The surface that this antibody Fv covers is made of helices rich in charged side chains, a short stretch of strand, and loops that present a tyrosine and two prolines. It belongs to a bacterial protein of the nucleotidyl transferase AbiEii/AbiGii toxin family. All structures and binding outcomes described here come from computation, not experiment.

Target sequence: MTMLDGQSGVHASLARLGRRLLYEYADPIALVVCGGSALNVVGIAQRTTRDVDVLALAEETRGGVVLRTGSALPEAVVNAVARVGTDLGLRPDWLNMGPKDLVVIYGIPPGMLERLVRHQYGPSLTVFFIGRFDQVHFKVLAAADPHAQPHHMEDLNLRIKPSADELRAAVTWLLDRKTSPQFRARLKHVVNELGYEQAAADIP

Starting design: VH: DVHLQESGPGLVKPSQSLSLTCYVTGYSFKSDDPLTWIRQFPGNKLEWMGYILLDGFIKYNPSLKNRISITRDTSKNQFFLKLNSVTAEDTASYYCAASYYEDDELKEYWGQGTTLTVSS VL: QIVLTQSPAIMSASPGEKVTLTCSASSTIHSLAMYWYQQKPGSSPKLWIYSGSNLASGVPARFSGSGSGTSYSLTISSLEAEDGASYFCHQRYRITLTFGGGTKLEIK

This is the structural model for those sequences.
Amino acid sequence: MTMLDGQSGVHASLARLGRRLLYEYADPIALVVCGGSALNVVGIAQRTTRDVDVLALAEETRGGVVLRTGSALPEAVVNAVARVGTDLGLRPDWLNMGPKDLVVIYGIPPGMLERLVRHQYGPSLTVFFIGRFDQVHFKVLAAADPHAQPHHMEDLNLRIKPSADELRAAVTWLLDRKTSPQFRARLKHVVNELGYEQAAADIP
Amino acid sequence: DVHLQESGPGLVKPSQSLSLTCYVTGYSFKSDDPLTWIRQFPGNKLEWMGYILLDGFIKYNPSLKNRISITRDTSKNQFFLKLNSVTAEDTASYYCAASYYEDDELKEYWGQGTTLTVSS
Amino acid sequence: QIVLTQSPAIMSASPGEKVTLTCSASSTIHSLAMYWYQQKPGSSPKLWIYSGSNLASGVPARFSGSGSGTSYSLTISSLEAEDGASYFCHQRYRITLTFGGGTKLEIK
Repeated sequence: MTMLDGQSGVHASLARLGRRLLYEYADPIALVVCGGSALNVVGIAQRTTRDVDVLALAEETRGGVVLRTGSALPEAVVNAVARVGTDLGLRPDWLNMGPKDLVVIYGIPPGMLERLVRHQYGPSLTVFFIGRFDQVHFKVLAAADPHAQPHHMEDLNLRIKPSADELRAAVTWLLDRKTSPQFRARLKHVVNELGYEQAAADIP
Repeated sequence: DVHLQESGPGLVKPSQSLSLTCYVTGYSFKSDDPLTWIRQFPGNKLEWMGYILLDGFIKYNPSLKNRISITRDTSKNQFFLKLNSVTAEDTASYYCAASYYEDDELKEYWGQGTTLTVSS
Repeated sequence: QIVLTQSPAIMSASPGEKVTLTCSASSTIHSLAMYWYQQKPGSSPKLWIYSGSNLASGVPARFSGSGSGTSYSLTISSLEAEDGASYFCHQRYRITLTFGGGTKLEIK
């Protein structure tokens, strides 16, 4: 199975998708992307990833970017993704909405929509990549999950290396949304593992 | 070294079908490289007719939808146009064209065209 | 469908002049969906400018494409005798693919 490698691999695959959507006359679509592919594009990480992780559909308006929370990928897009996947040796669902529930359950960090990194892939596809500050919020959440995969902590500790301010923003955001003692304990562990012992102690 | 050549009968009577073949040499196209039929009327007006991708996806000009058929034979690198129920208004030069990306640059090649006259 | 209007149908200019050919769309299109073709008598059209402003292979740097919304243009910064041809705008936005009527550029 072919993997998406670094920044150039993600852009090439999305450019191919943009062309396919144009040829199929799909309605123009805008996507918010997170995860490893977003980290690669914003220059924080250079690692192989399996997917382009779509957090939500979006709409560009005169007032800025608006999320279309809960919307699924249109069937035409799903079909185009599968066809591009075949051509590039990727999975049929290499672009997918695996993380869409994060927005439904937790919302988004304050100001995230103003911090997105916009890329245009022809007239039919616009992609907004989530930047470093907001990725810290989602990565801390993922690392504090009871079944957390090891790479979430690795990304935080070795690649992102959040500042105290970035980490405090993520912790504050998460504590407003999850209050269980078990979650707070896992969050303290993540914060402590990042070397911020006082910030970990300050979590109630 | 990509070359396209149209071939057809030259003259067709009203109410019959026109059939054209596009011969492509010098490149084997990928599944999402469009192969397009375009016609140019007397007076030089251009009209896009439709295209086919090598994986079989087809798109037609809505004004021709009920009369047009585009097909392919990938083993021969050939593409076909059929237009039914022709009238004098279908008299035009007919072109095939192929498009693909190479090193992020769009390449597009047209045949020399073939004139089809619809006359009784 | 989106109608592309090119006016005038015939234009004359002398070598060395700056020439601007216009293309007006009946409704807004994405600027990356605008294309231009050059056609000389007896030949098929050739892709000249694609995706708004990209020059096709072999097109001289004196050519440029620009525009947004409903207003688009092809500009020749300093006309050469070999530039005499018909120029067509073409749009590939959503489900409508249409050509303008063309402008024939004649060299004085």

Numbering is sequential along each chain. Antibody residues are marked VH or VL, and unmarked residues belong to the target.

The first mutant is VH F57W, in CDR-H2, where the phenylalanine rests against Glu24. Predicted binding is about the same, so the starting design stays. The tryptophan keeps that contact and also reaches Arg83, with no evident benefit.

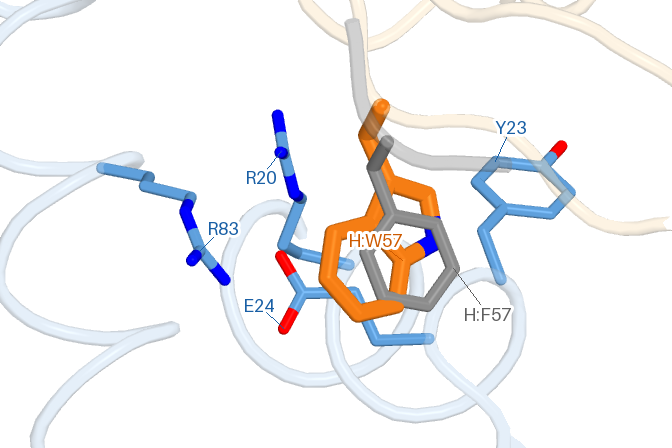
VH F57W, with the old side chain in gray, the new one in orange, and target residues Arg20, Tyr23, Glu24 and Arg83 in blue. The close-ups each come from a single predicted structure, whose polar contacts are dashed; the description keeps to bonds found in a majority of the models.

VL L32H replaces a CDR-L1 leucine that lies against Gly122. The result is a large predicted loss. The mutant cannot be placed reliably on the target, so any explanation is tentative, but a polar ring may fit against the glycine less well than leucine does.

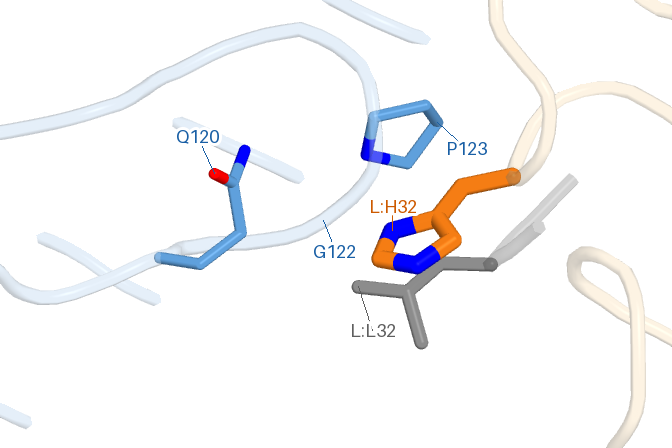
VL L32H beside Gln120, Gly122 and Pro123.

In CDR-L3, VL R92V exchanges an arginine that only grazes Leu22. This mutant is predicted to bind better and becomes the best design so far. Valine makes equally little contact, while VH Ser31 gains a backbone hydrogen bond to Arg20 and VH Leu53 loses its packing there. A compact, uncharged side chain may be easier to accommodate near the nonpolar Leu22.

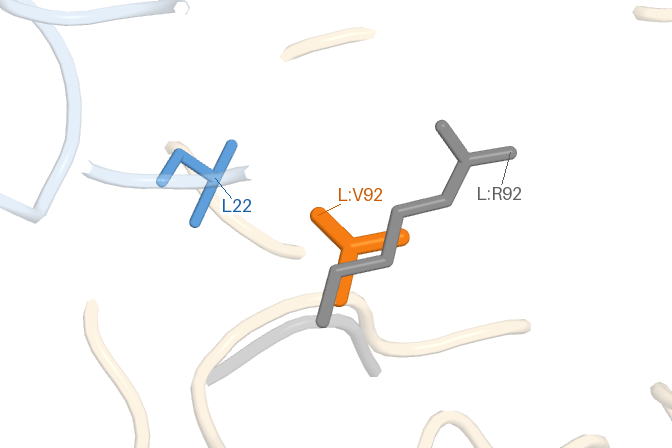
VL R92V and the target's Leu22.

VL I95G removes a CDR-L3 side chain that sits against Tyr25. Predicted binding hardly changes, and the mutation is set aside. Glycine merely brushes Tyr25 and the new bond to Arg20 disappears, but VL Val92 now meets Leu22 and VL Tyr93 meets Pro28, which may compensate.

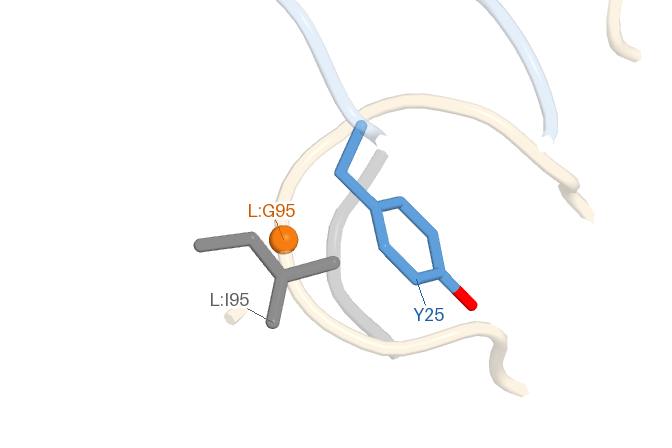
VL I95G next to Tyr25.

VL I95F puts an aromatic ring in place of the same isoleucine on Tyr25. The prediction is again level with the best design so far, and isoleucine stays. Phenylalanine touches every residue from Leu22 to Ala26, and among other shifts VL Tyr93 trades Pro123 for Pro28. A wider footprint does not necessarily improve predicted binding.

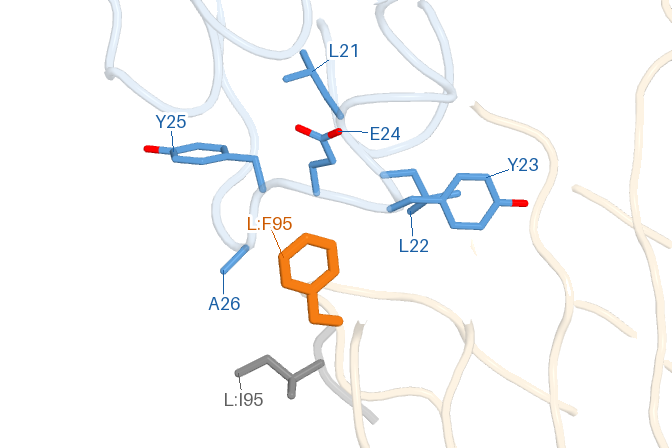
VL I95F with the target segment from Leu21 to Ala26.

VL Y93W enlarges a CDR-L3 ring that contacts Pro123. It brings a predicted gain and is carried forward with VL R92V. Tryptophan spans both Pro28 and Pro123, a likely source of the gain because proline rings stack well on aromatic faces. Elsewhere, VH Leu53 returns to Arg20 and VL Leu97 meets Tyr25, while VL His30 leaves Gln120.

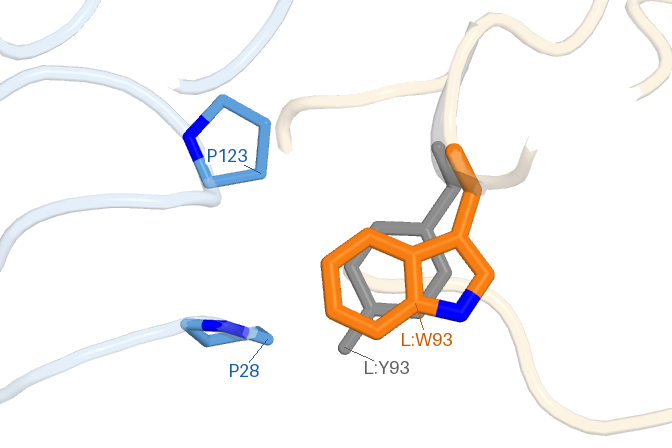
VL Y93W with Pro28 and Pro123.

VL V92R restores arginine where valine lightly touches Leu22. The mutant is predicted to bind worse, so valine remains. Arginine again makes only a glancing contact, and VL His30 regains Gln120. The contacts do not explain the loss, but the preference for valine holds with either tyrosine or tryptophan next to it.

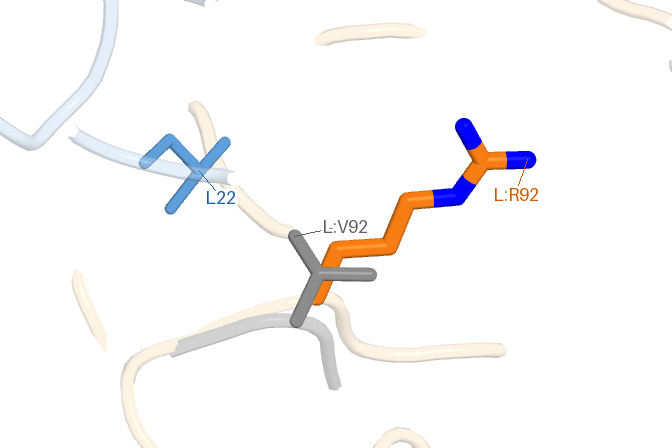
VL V92R near Leu22.

VL T96P alters a CDR-L3 threonine in marginal contact with Tyr25. A predicted gain follows, and the mutation joins the best design so far. Proline has no consistent contact with the target, but VL Val92 gains a backbone hydrogen bond to Tyr25. Since proline restricts the backbone, it may hold the loop in a shape suited to that bond.

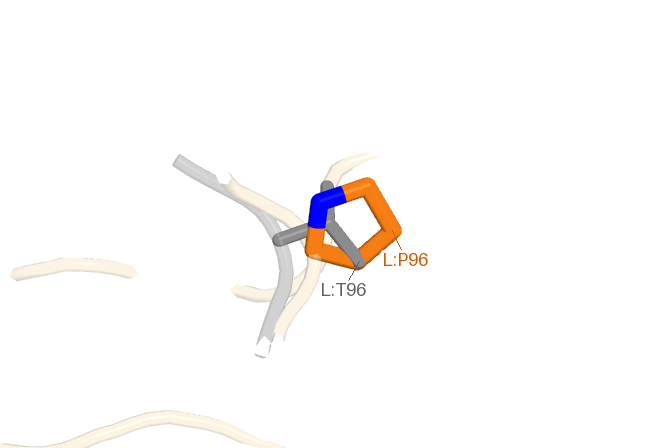
VL T96P, with no target residue close enough to be drawn.

Back in CDR-L1, VL H30F replaces a histidine that leans on Pro123. This mutant is predicted to bind far worse. No dependable model of the complex emerges; perhaps the site cannot take a somewhat larger ring that lacks histidine's polar nitrogens.

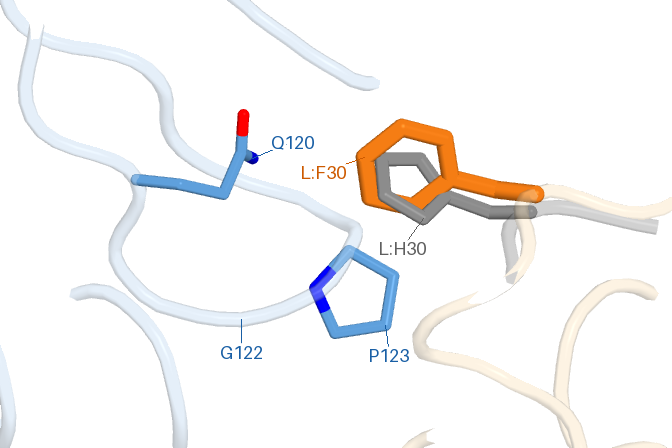
VL H30F beside Gln120, Gly122 and Pro123.

VL A33I adds bulk to a CDR-L1 alanine that also touches Pro123. The predicted loss is large. Isoleucine still reaches the proline, but VL Leu32 loses its packing against Gln120, VL Trp93 against Pro28, and VH Asp32 against Arg16. The branched side chain probably wedges the surfaces apart.

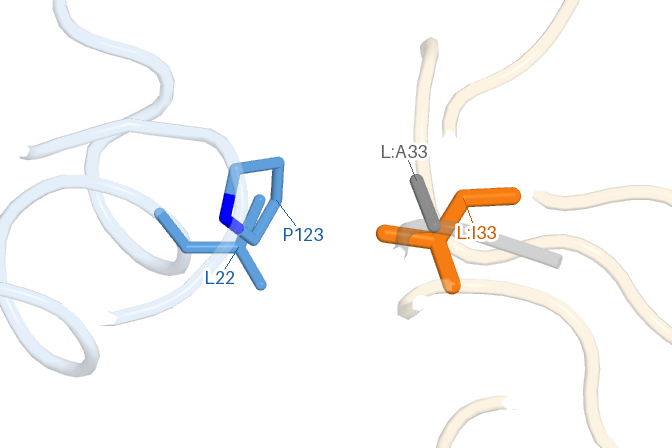
VL A33I with Leu22 and Pro123.

VH Y51L changes a CDR-H2 tyrosine that lies against Tyr23 and hydrogen-bonds to its backbone. The outcome is a predicted loss. Leucine contacts Tyr25 instead, and both the VL Val92 bond to Tyr25 and the VH Asp32 packing against Arg16 disappear. Hydrophobic contact alone seems a poor substitute for a ring tipped with a hydroxyl.

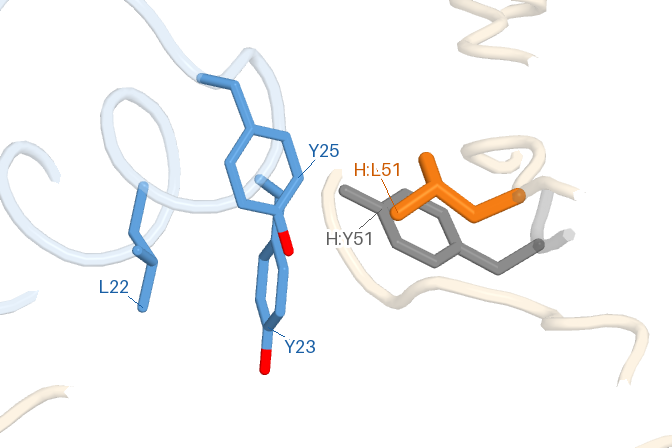
VH Y51L with Leu22, Tyr23 and Tyr25.

In the same loop, VH L53A shortens a leucine that now rests on both Arg20 and Tyr23. The mutant is predicted to bind far worse, and its position on the target is uncertain. Alanine is presumably too short to cover the tyrosine ring and the aliphatic part of the arginine.

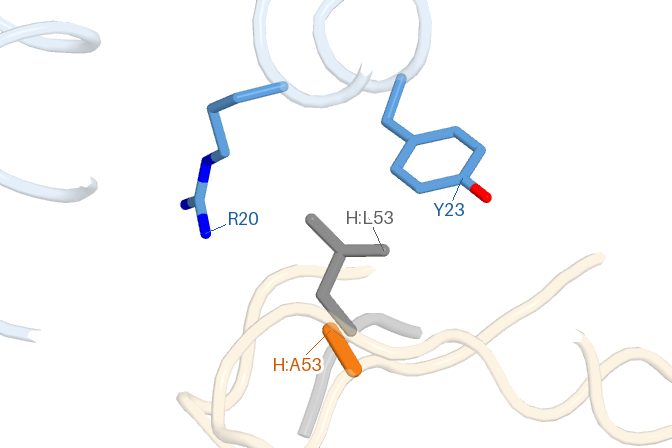
VH L53A beside Arg20 and Tyr23.

VL H30D introduces a negative charge where histidine meets Pro123. This gives a predicted loss. Aspartate keeps the contact, but VL Ala33 no longer packs against the proline. A carboxylate may be poorly suited to this nonpolar spot.

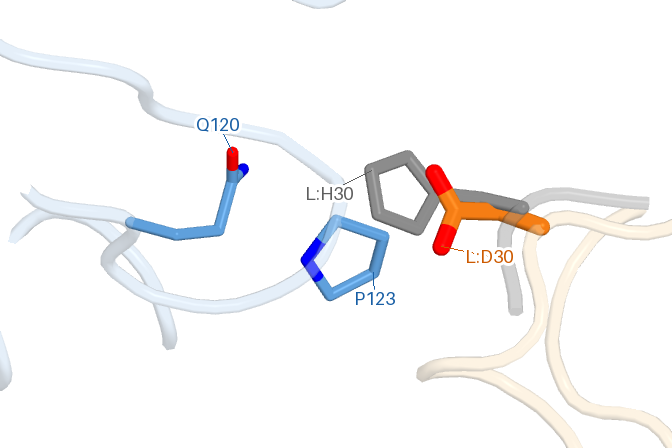
VL H30D with Gln120 and Pro123.

VH Y51V substitutes a small branched residue for the tyrosine that engages Tyr23 through packing and a hydrogen bond. A large predicted loss results. Valine makes neither interaction and only skims Tyr25, and the VL Val92 backbone bond is again missing. The side chain probably lacks the necessary reach.

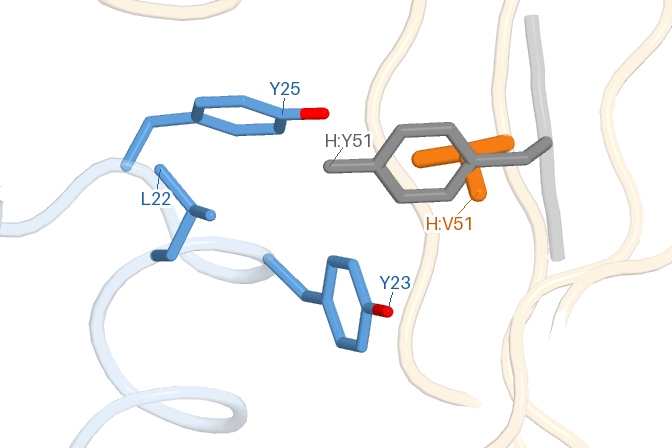
VH Y51V near Leu22, Tyr23 and Tyr25.

VH Y51T replaces the same partner of Tyr23 with a short side chain bearing a hydroxyl. It is predicted to bind worse than the best design so far. The contact changes match those of valine and do not explain why this loss is milder. A hydroxyl so near the backbone apparently cannot stand in for that of tyrosine.

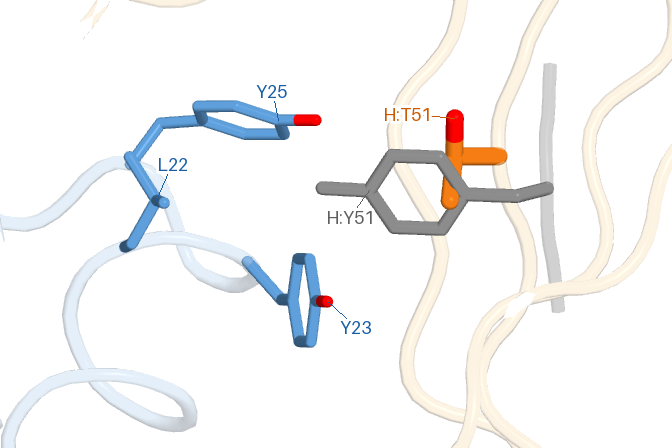
VH Y51T alongside Leu22, Tyr23 and Tyr25.

VL H30A trims the histidine on Pro123 to a methyl group. The change brings a predicted loss, and alanine scarcely reaches the proline. Taken with phenylalanine and aspartate, this suggests that histidine offers a suitable balance of size and polarity.

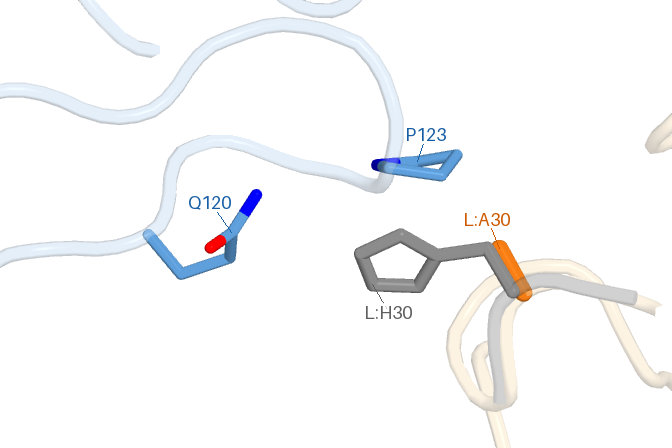
VL H30A near Gln120 and Pro123.

The best design overall carries VL R92V/Y93W/T96P, all in CDR-L3. It is predicted to bind far better than the starting design, and its interface is modelled with confidence.

Final design: VH: DVHLQESGPGLVKPSQSLSLTCYVTGYSFKSDDPLTWIRQFPGNKLEWMGYILLDGFIKYNPSLKNRISITRDTSKNQFFLKLNSVTAEDTASYYCAASYYEDDELKEYWGQGTTLTVSS VL: QIVLTQSPAIMSASPGEKVTLTCSASSTIHSLAMYWYQQKPGSSPKLWIYSGSNLASGVPARFSGSGSGTSYSLTISSLEAEDGASYFCHQVWRIPLTFGGGTKLEIK

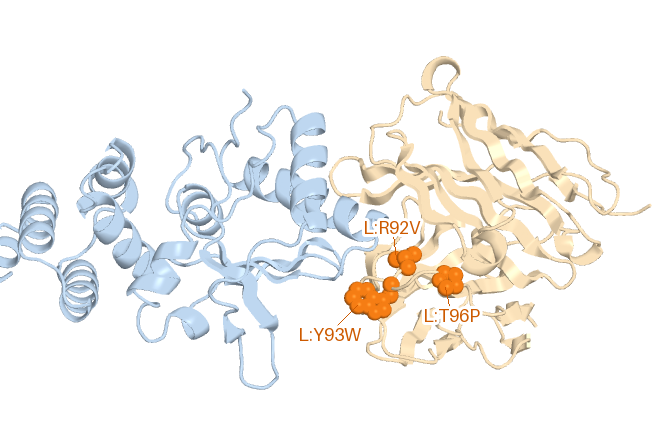
The whole final complex, with the target in pale blue, the antibody in pale orange, and the side chains of VL R92V/Y93W/T96P as orange spheres.

Against this target, the predictions favor a binder that holds two patches. Around Tyr23, they call for tyrosine at VH 51, to pack and reach the target backbone, and a hydrophobic side chain of leucine's size at VH 53. Salt bridges from VH Asp32 to Arg16 and VH Asp55 to Arg20, and a hydrogen bond from VH Ser31 to Asp87, accompany these contacts, although no mutant tests them directly. Around Pro123, the predictions favor histidine at VL 30, leucine at VL 32, a small alanine at VL 33, and a broad tryptophan at VL 93 that extends to Pro28. Valine at VL 92 and proline at VL 96 seem to help indirectly, perhaps by shaping CDR-L3.

VH 57 and VL 95 tolerate the replacements tried, with no predicted reward for extra contact. The changes to avoid are smaller side chains at VH 51 or VH 53, bulk at VL 33, histidine at VL 32, arginine at VL 92, and phenylalanine, aspartate or alanine at VL 30.